Mutating a minibinder against a Mesonia lipocalin family protein

The target is a lipocalin family protein from Mesonia, or possibly one domain of it: MNKNNSIRHFSFCILLFFYGAILYAQKLNSKDLIGQWYVEGTLMGDLDDHWLLPHNQSNSNCGQDFNEFLEEGKGKEVRFDLKCKPKKKAFSWQLNQNQLTLTRGAKTKEFEIERFENKQLILSHKIKPKSPHKQYFVYSIKESP

The starting binder is a helical design of 78 residues: SVEELDMALRELVIHPGSKKAFNKAKRARKKALRAYPGSKKPLKRIKKLIKKARKAGHNILAQTEIWNEIKASLNAIQ

Predicted structure:
């Protein structure tokens, strides 16, 4: 008549399994970033209470500016010139949990991935070491492999 | 009202050259001054910050800091 201990034990194991799955589902795999991402703009405010400052397109007649994340930590910023020719600036990237590091030449910037869901990516960056404000960059999926 | 000012500022962020959005923000700020006399300081700060944002032009880092302060000042209105 003490099947309650078996049920509690089974329920406890299920809860631990779901907690483990939830933690893994929050972890980003670097392959999830691979693809082309439209540059949407920056948030004025914080993640929960903000206005969107739209990205100022390099040439709105030519399409929307985007960034490309490639295999082996390679990437390209794609912007369009006056003749609608894409200008590409190479960068490298490294993902460690939710920390995304971008490097171009000698310059390295560290971002935290604040959201990665519903075909949207939001990165944050501290404006200054002691500033209470972060800069939030919003991207949307253009194309994934 | 504060809601009217929020909507006007949202429009001004998107269209910083819009006289319509600027005038709506100006009117809404004046209404808020009358409705919330205890919030004169944050409302005066919003006026100064809008001017600063117009002078900052296409400097996105400066725009981000200025508009964050505008948002914080808006949230301080009672």
């Amino acid at each position: 008549m003490n099947k309650n201990n078996s049920i509690r034990h089974f329920s406890f194991c299920i809860l631990l399994f779901f907690y483990g799955a939830i933690l893994y589902a929050q972890k980003l795999n670097s392959k999830d970033l691979i693809g082309q991402w439209y540059v949407e703009g920056t948030l004025m405010g914080d993640l929960d209470d903000h206005w969107l400052l739209p990205h100022n397109q390099s040439n709105s007649n030519c399409g929307q500016d985007f960034n490309e994340f490639l295999e082996e930590g390679k990437g390209k910023e794609v912007r369009f010139d006056l003749k609608c020719k894409p200008k590409k600036k190479a960068f490298s990237w490294q993902l460690n949990q939710n920390q995304l590091t971008l490097t171009r030449g000698a310059k390295t910037k560290e971002f935290e991935i604040e959201r990665f869901e519903n075909k949207q990516l939001i990165l944050s960056h501290k404006i200054k070491p002691k500033s209470p404000h972060k800069q939030y960059f919003v991207y949307s999926i253009k194309e994934s492999p | 009202s504060v809601e009217e000012l929020d909507m006007a500022l949202r429009e001004l962020v998107i269209h910083p050259g819009s006289k319509k959005a600027f005038n709506k923000a100006k009117r809404a700020r004046k209404k808020a001054l009358r409705a919330y006399p205890g919030s004169k300081k944050p409302l005066k700060r919003i006026k100064k910050l809008i001017k600063k944002a117009r002078k900052a032009g296409h400097n996105i880092l400066a725009q981000t800091e200025i508009w964050n302060e505008i948002k914080a000042s808006l949230n301080a209105i009672q």

The site includes the target's strand residues M44, D49, W51, L53 and Q135 and its loop residues G45, I127 and H133. The binder meets them with helices 1 and 4. All structures here are computed, and so is every verdict on whether binding rises, falls or holds. Each variant is compared with the current lead, at first the starting design.

Q: The binder's R10, in helix 1, lies against the target's W51. What does R10->N do?

A: Predicted binding is far weaker, and the model finds no reliable placement for the binder. Arginine can lay a long, positively charged side chain across an aromatic ring, which the short asparagine probably cannot replace.

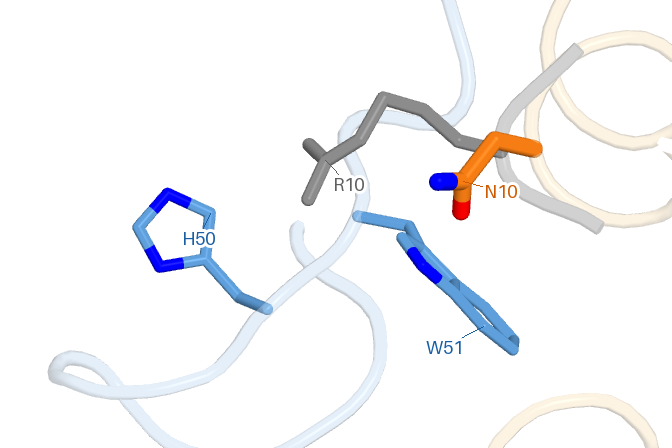
R10->N near target H50 and W51, with the old side chain gray, the new one orange and the target's residues blue. These views use one predicted model apiece and draw its polar contacts as dashes; the text counts only contacts that most of the models share.

Q: In helix 4, the binder's N75 forms a hydrogen bond with the target's D49. How does N75->D fare?

A: It ranks lower. An amide that can donate a hydrogen bond becomes a negative charge close to another negative charge. Repulsion from D49 is the likely cost.

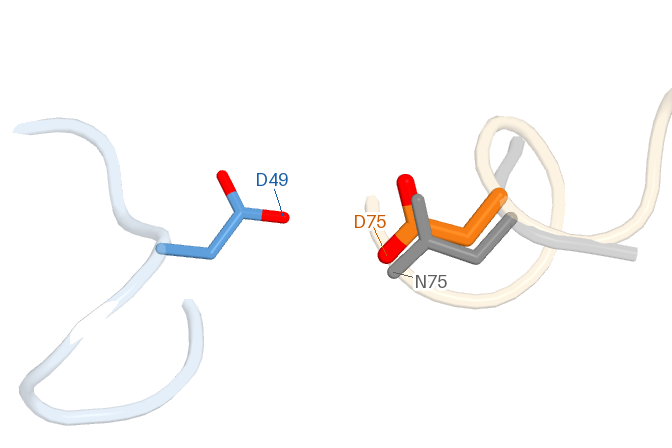
N75->D beside target D49.

Q: The binder's W67, in helix 4, rests against the target's M44 and W51. What happens with W67->M?

A: Predicted binding is essentially unchanged, and the current lead keeps its tryptophan. Methionine touches the same residues while contacts shift elsewhere. A long, flexible nonpolar chain appears able to stand in for the ring.

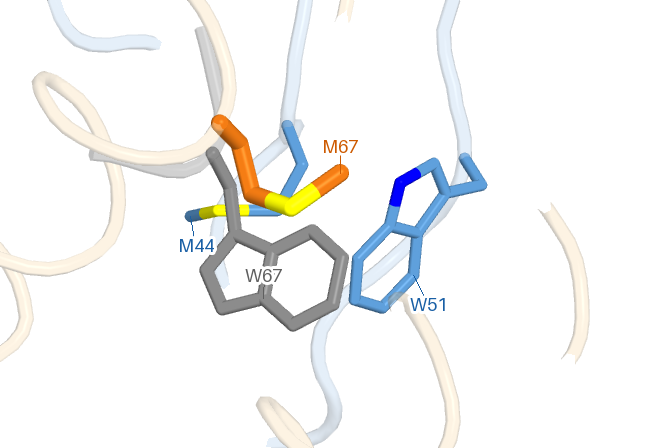
W67->M with target M44 and W51.

Q: And W67->V, at that same contact with the target's M44 and W51?

A: This variant is less likely to bind, by the model. Valine still reaches both, but the binder's V13, I14 and T64 lose contacts with target L53, P54 and M44, respectively. Valine may be too short to fill the space as tryptophan or methionine does.

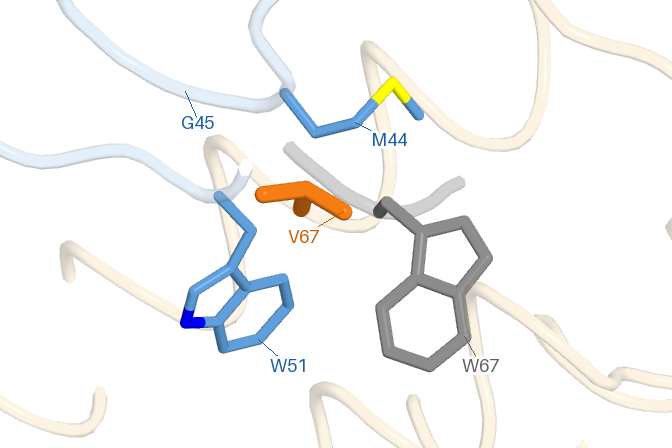
W67->V with target M44, G45 and W51.

Q: Back in helix 1, where the binder's R10 meets the target's W51, what comes of R10->L?

A: The variant ranks far lower, with no dependable bound arrangement. Neither a polar amide nor a nonpolar leucine replaces arginine, which suggests that its reach, its charge or both matter here.

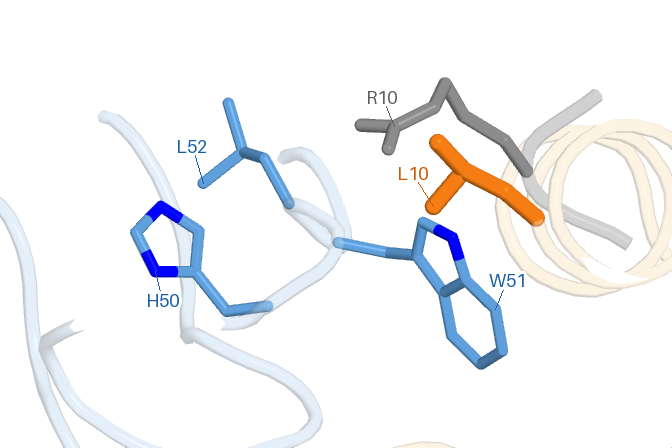
R10->L, laid onto the earlier design's pose, near target H50, W51 and L52.

Q: The binder's A35, in helix 2, has no lasting contact with the target. What is the effect of A35->E?

A: Predicted binding stays about level, and the mutation is not kept. Glutamate makes no lasting contact either, so the added charge is presumably too far from the interface to matter.

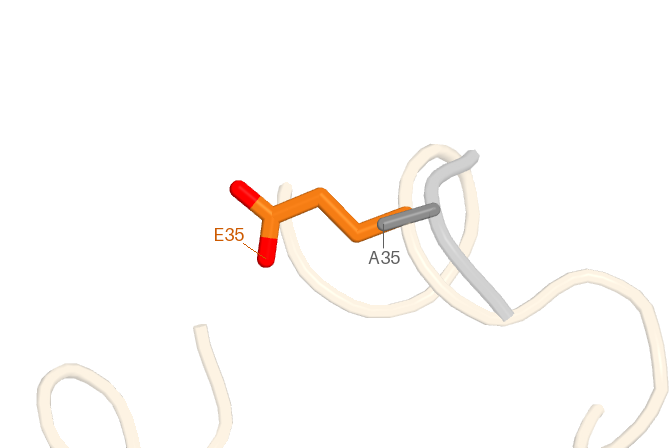
A35->E, with the old binder laid onto the new pose and no target residue close enough to draw.

Q: The binder's L9, in helix 1, also touches the target's W51. What follows from L9->E?

A: Predicted binding is sharply reduced, and the model cannot settle on a complex. A carboxylate is costly to remove from water, so it is probably a poor substitute for leucine beside this ring.

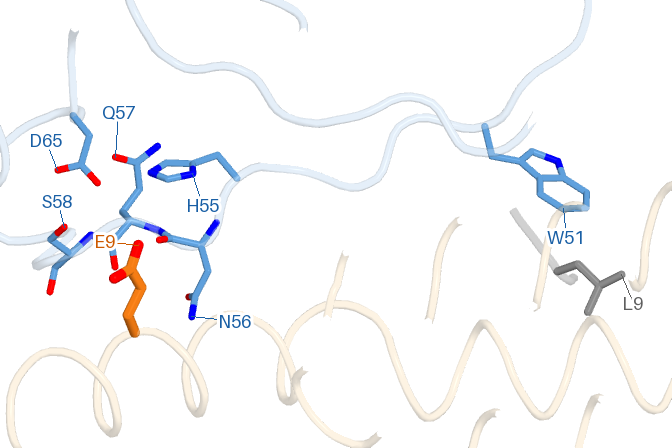
L9->E, laid onto the earlier design's pose, near target W51, H55, N56, Q57, S58 and D65.

Q: In helix 4, the binder's L61 leans on the target's I127. How does the model judge L61->I?

A: Predicted binding is improved, and this variant becomes the current lead. Isoleucine keeps the I127 contact, while the binder's E65 gains a hydrogen bond to target S131 and its K71 reaches target H50. Branching nearer the backbone may seat the helix a little differently.

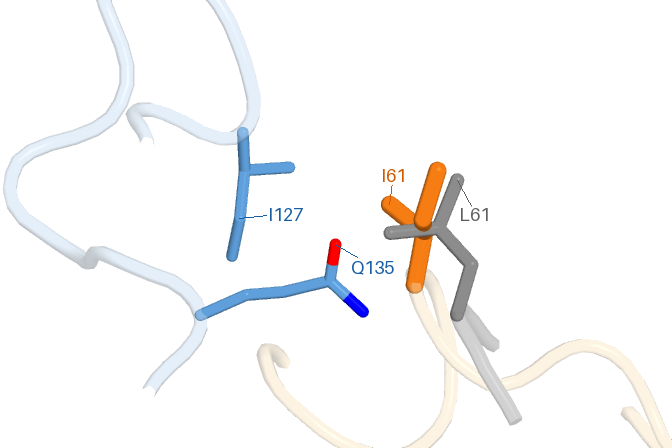
L61->I with target I127 and Q135.

Q: One turn along, the binder's E65 touches the target's I127 and hydrogen-bonds to its S131. What does E65->L bring?

A: It ranks higher, so L65 joins I61 in the current lead. Leucine gives up the hydrogen bond and lies against target I127 and H133, while the binder's N68 loses touch with H133. In this setting, nonpolar contact seems to be worth more than the polar bond.

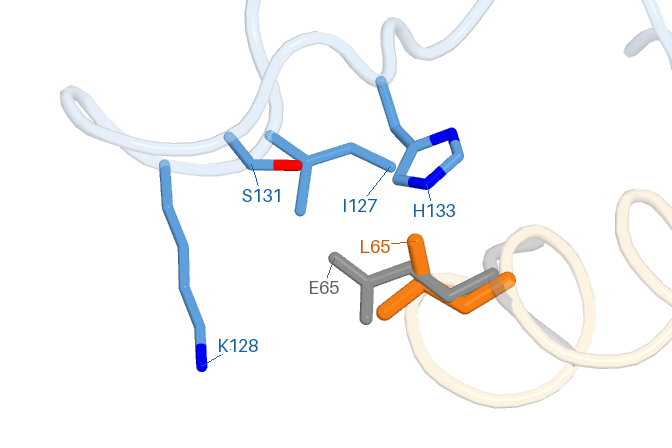
E65->L with target I127, K128, S131 and H133.

Q: The binder's T64, in helix 4, only grazes the target's L43, M44, I127 and K134. Where does T64->S rank?

A: Far lower. Serine touches target M44 and Q135 and hydrogen-bonds to Q135, but the binder's L65 loses target H133. These contacts do not explain so large a drop. Threonine's methyl group may help set how the helix sits.

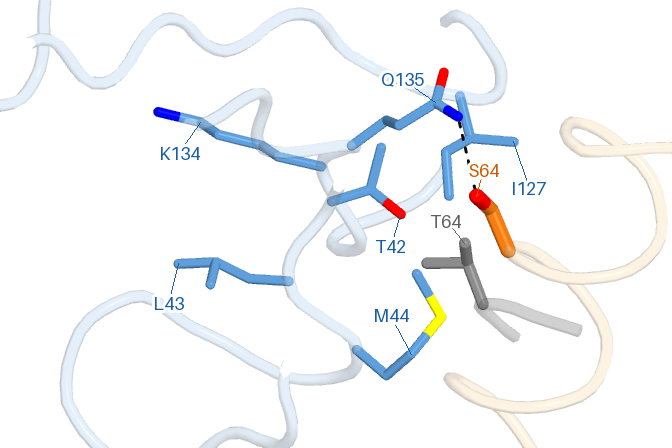
T64->S among target T42, L43, M44, I127, K134 and Q135.

Q: Further along helix 4, the binder's K71 forms a salt bridge with the target's D49 and touches its H50 and W51. What about K71->F?

A: The variant is much less likely to bind, by the model, which gives it no trustworthy position on the target. Phenylalanine offers nonpolar surface but no charge, so D49 probably loses an important partner.

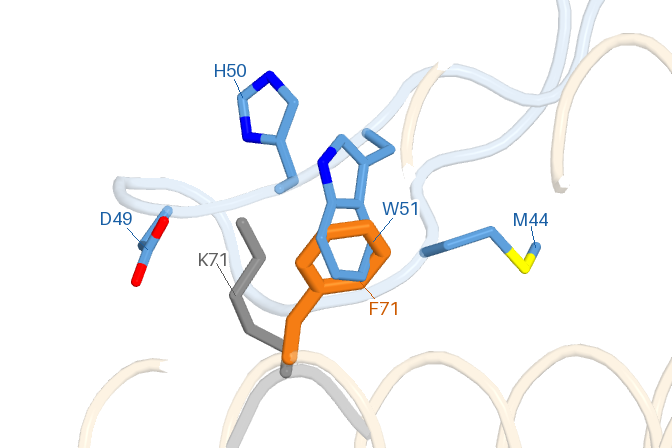
K71->F, laid onto the earlier design's pose, near target M44, D49, H50 and W51.

Q: In the current lead, the binder's I61 makes only light contact with the target's I127 and Q135. What does I61->Q do?

A: Predicted binding is much weaker. Glutamine brushes the same residues, so the contacts offer little explanation. Since leucine and isoleucine both do better, the position seems to favor a branched nonpolar side chain.

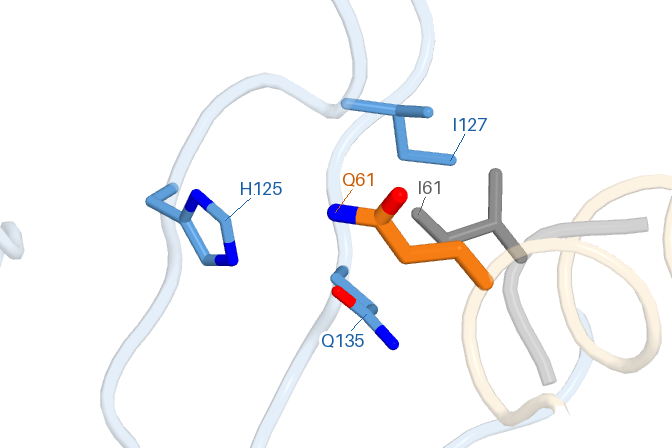
I61->Q with target H125, I127 and Q135.

Q: In helix 1, the binder's V13 sits against the target's W51 and L53. How does V13->K turn out?

A: Predicted binding falls steeply, and no convincing complex emerges. Lysine would bring a charge into a nonpolar patch, probably with nothing to compensate for the water it sheds.

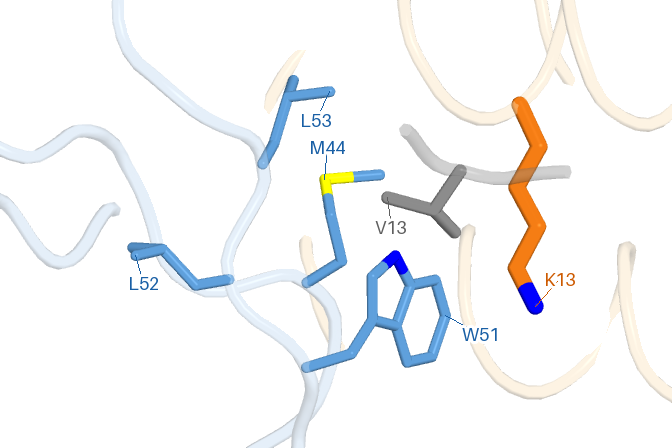
V13->K with target M44, W51, L52 and L53.

Q: The binder's N68, in helix 4, hydrogen-bonds to the backbone of the target's G45. What happens with N68->Y?

A: Predicted binding is stronger, and Y68 is carried forward with I61 and L65. Tyrosine hydrogen-bonds to the backbones of target G45 and K134 and lies against G45, D46 and H133. Its ring and hydroxyl likely let it cover these loops while keeping a polar anchor.

Contacts shift elsewhere too. The binder's I14 now meets target W51 and L53 and its I60 meets T42, while its D6 and L9 let go of W51.

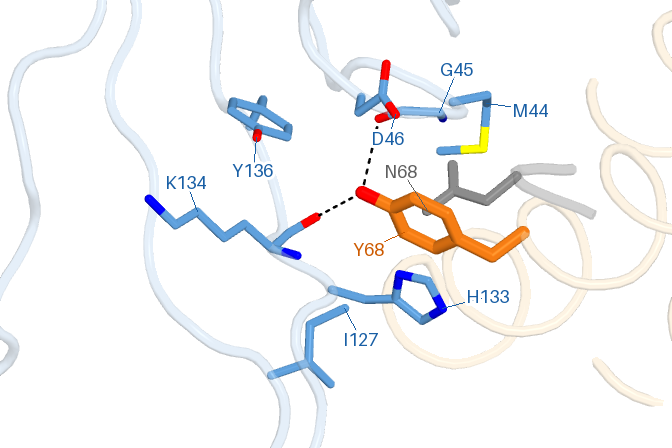
N68->Y among target M44, G45, D46, I127, H133, K134 and Y136.

Q: With Y68 in place, the binder's L65 touches the target's I127. What comes of the reversal L65->E?

A: The two designs rank about equally, and L65 stays. Glutamate keeps the I127 contact and forms a salt bridge with target K128. That bridge, along with Y68 now covering H133, may be why leucine's earlier advantage fades. A residue's value can depend on its neighbors.

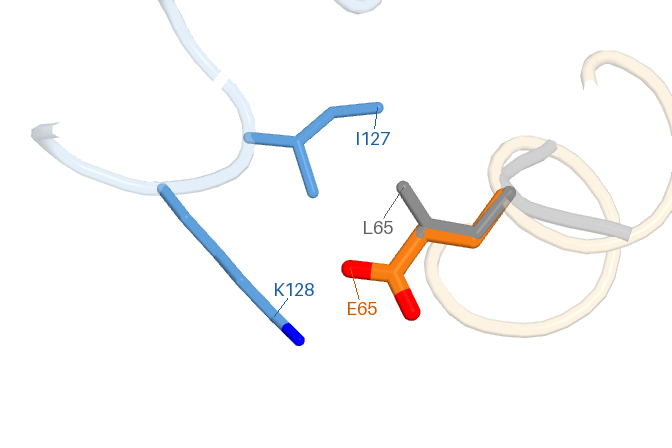
L65->E with target I127 and K128.

Q: The binder's V13 still touches the target's W51 and L53. How does V13->I compare?

A: Predicted binding is about the same, so valine remains. Isoleucine meets both residues, and the patch apparently has room for an extra carbon without rewarding it.

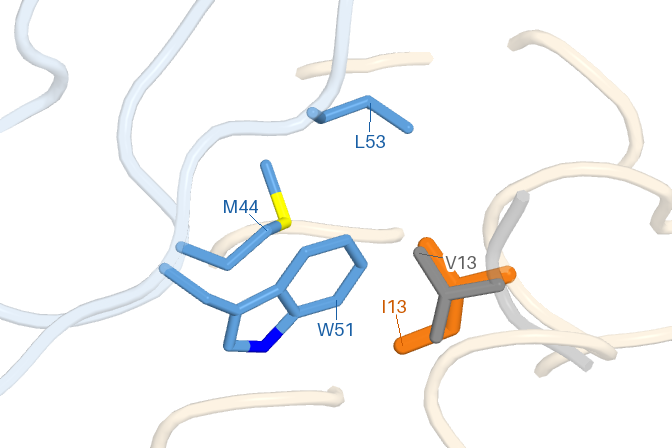
V13->I with target M44, W51 and L53.

Q: And V13->L, at the same contact with the target's W51 and L53?

A: Predicted binding is again little changed, and the current lead stands. Leucine keeps W51 but loses L53, which the binder's Q63 now touches. Set beside the lysine variant, these results suggest that nonpolar character matters more here than exact shape.

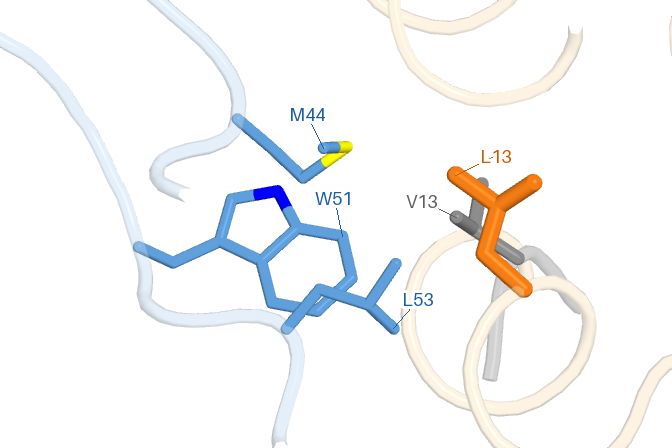
V13->L with target M44, W51 and L53.

Q: In the current lead, the binder's T64 rests against the target's I127. What is the result of T64->R?

A: Predicted binding is reduced. Arginine hydrogen-bonds to target T42 and the backbones of L43, G45 and K134, and it touches Q135, but the binder's Y68 loses its own bond to K134. Serine also gained a hydrogen bond and ranked lower, so threonine's fit may count for more than added polar bonds.

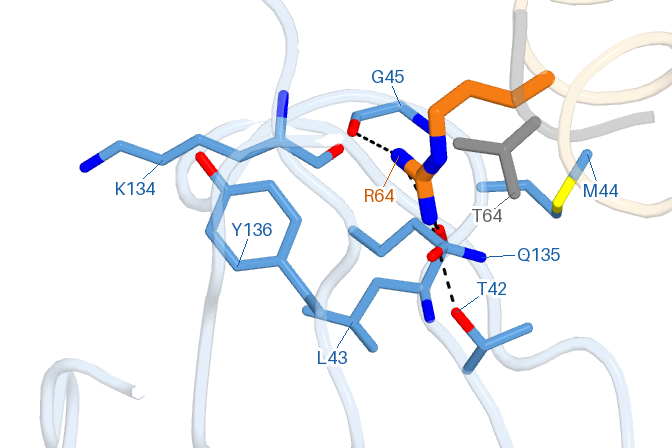
T64->R among target T42, L43, M44, G45, K134, Q135 and Y136.

The best design overall carries L61->I, E65->L and N68->Y. It ranks far higher than the start, and the model is confident of its interface.

Its sequence is: SVEELDMALRELVIHPGSKKAFNKAKRARKKALRAYPGSKKPLKRIKKLIKKARKAGHNIIAQTLIWYEIKASLNAIQ

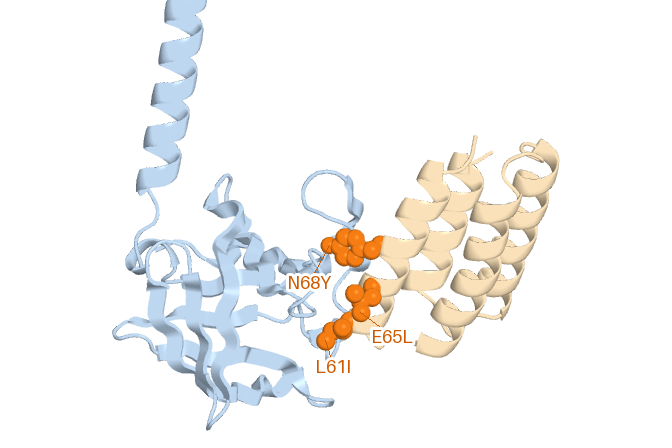
The whole final complex, with the target pale blue, the binder pale orange and the side chains that differ from the start as orange spheres.

The predictions favor a binder that surrounds the target's W51 and covers the nearby M44 and L53. That calls for arginine at binder position 10, nonpolar residues at 13 and 14, and a large or long nonpolar one, tryptophan or methionine, at 67. Leucine is preferred to glutamate at 9, although its contact with W51 is absent from the final model. The target's D49 suits lysine at 71, and asparagine over aspartate at 75.

Around the target's I127 and H133, the predictions favor isoleucine at binder position 61, threonine at 64 and tyrosine at 68, which both covers the loops and bonds to the backbone. With that tyrosine present, position 65 accepts leucine or glutamate. The model disfavors charge at 9 or 13, a negative charge facing D49, a short side chain at 67, glutamine at 61, and trading R10, T64 or K71 for the alternatives tried, even when new hydrogen bonds appear.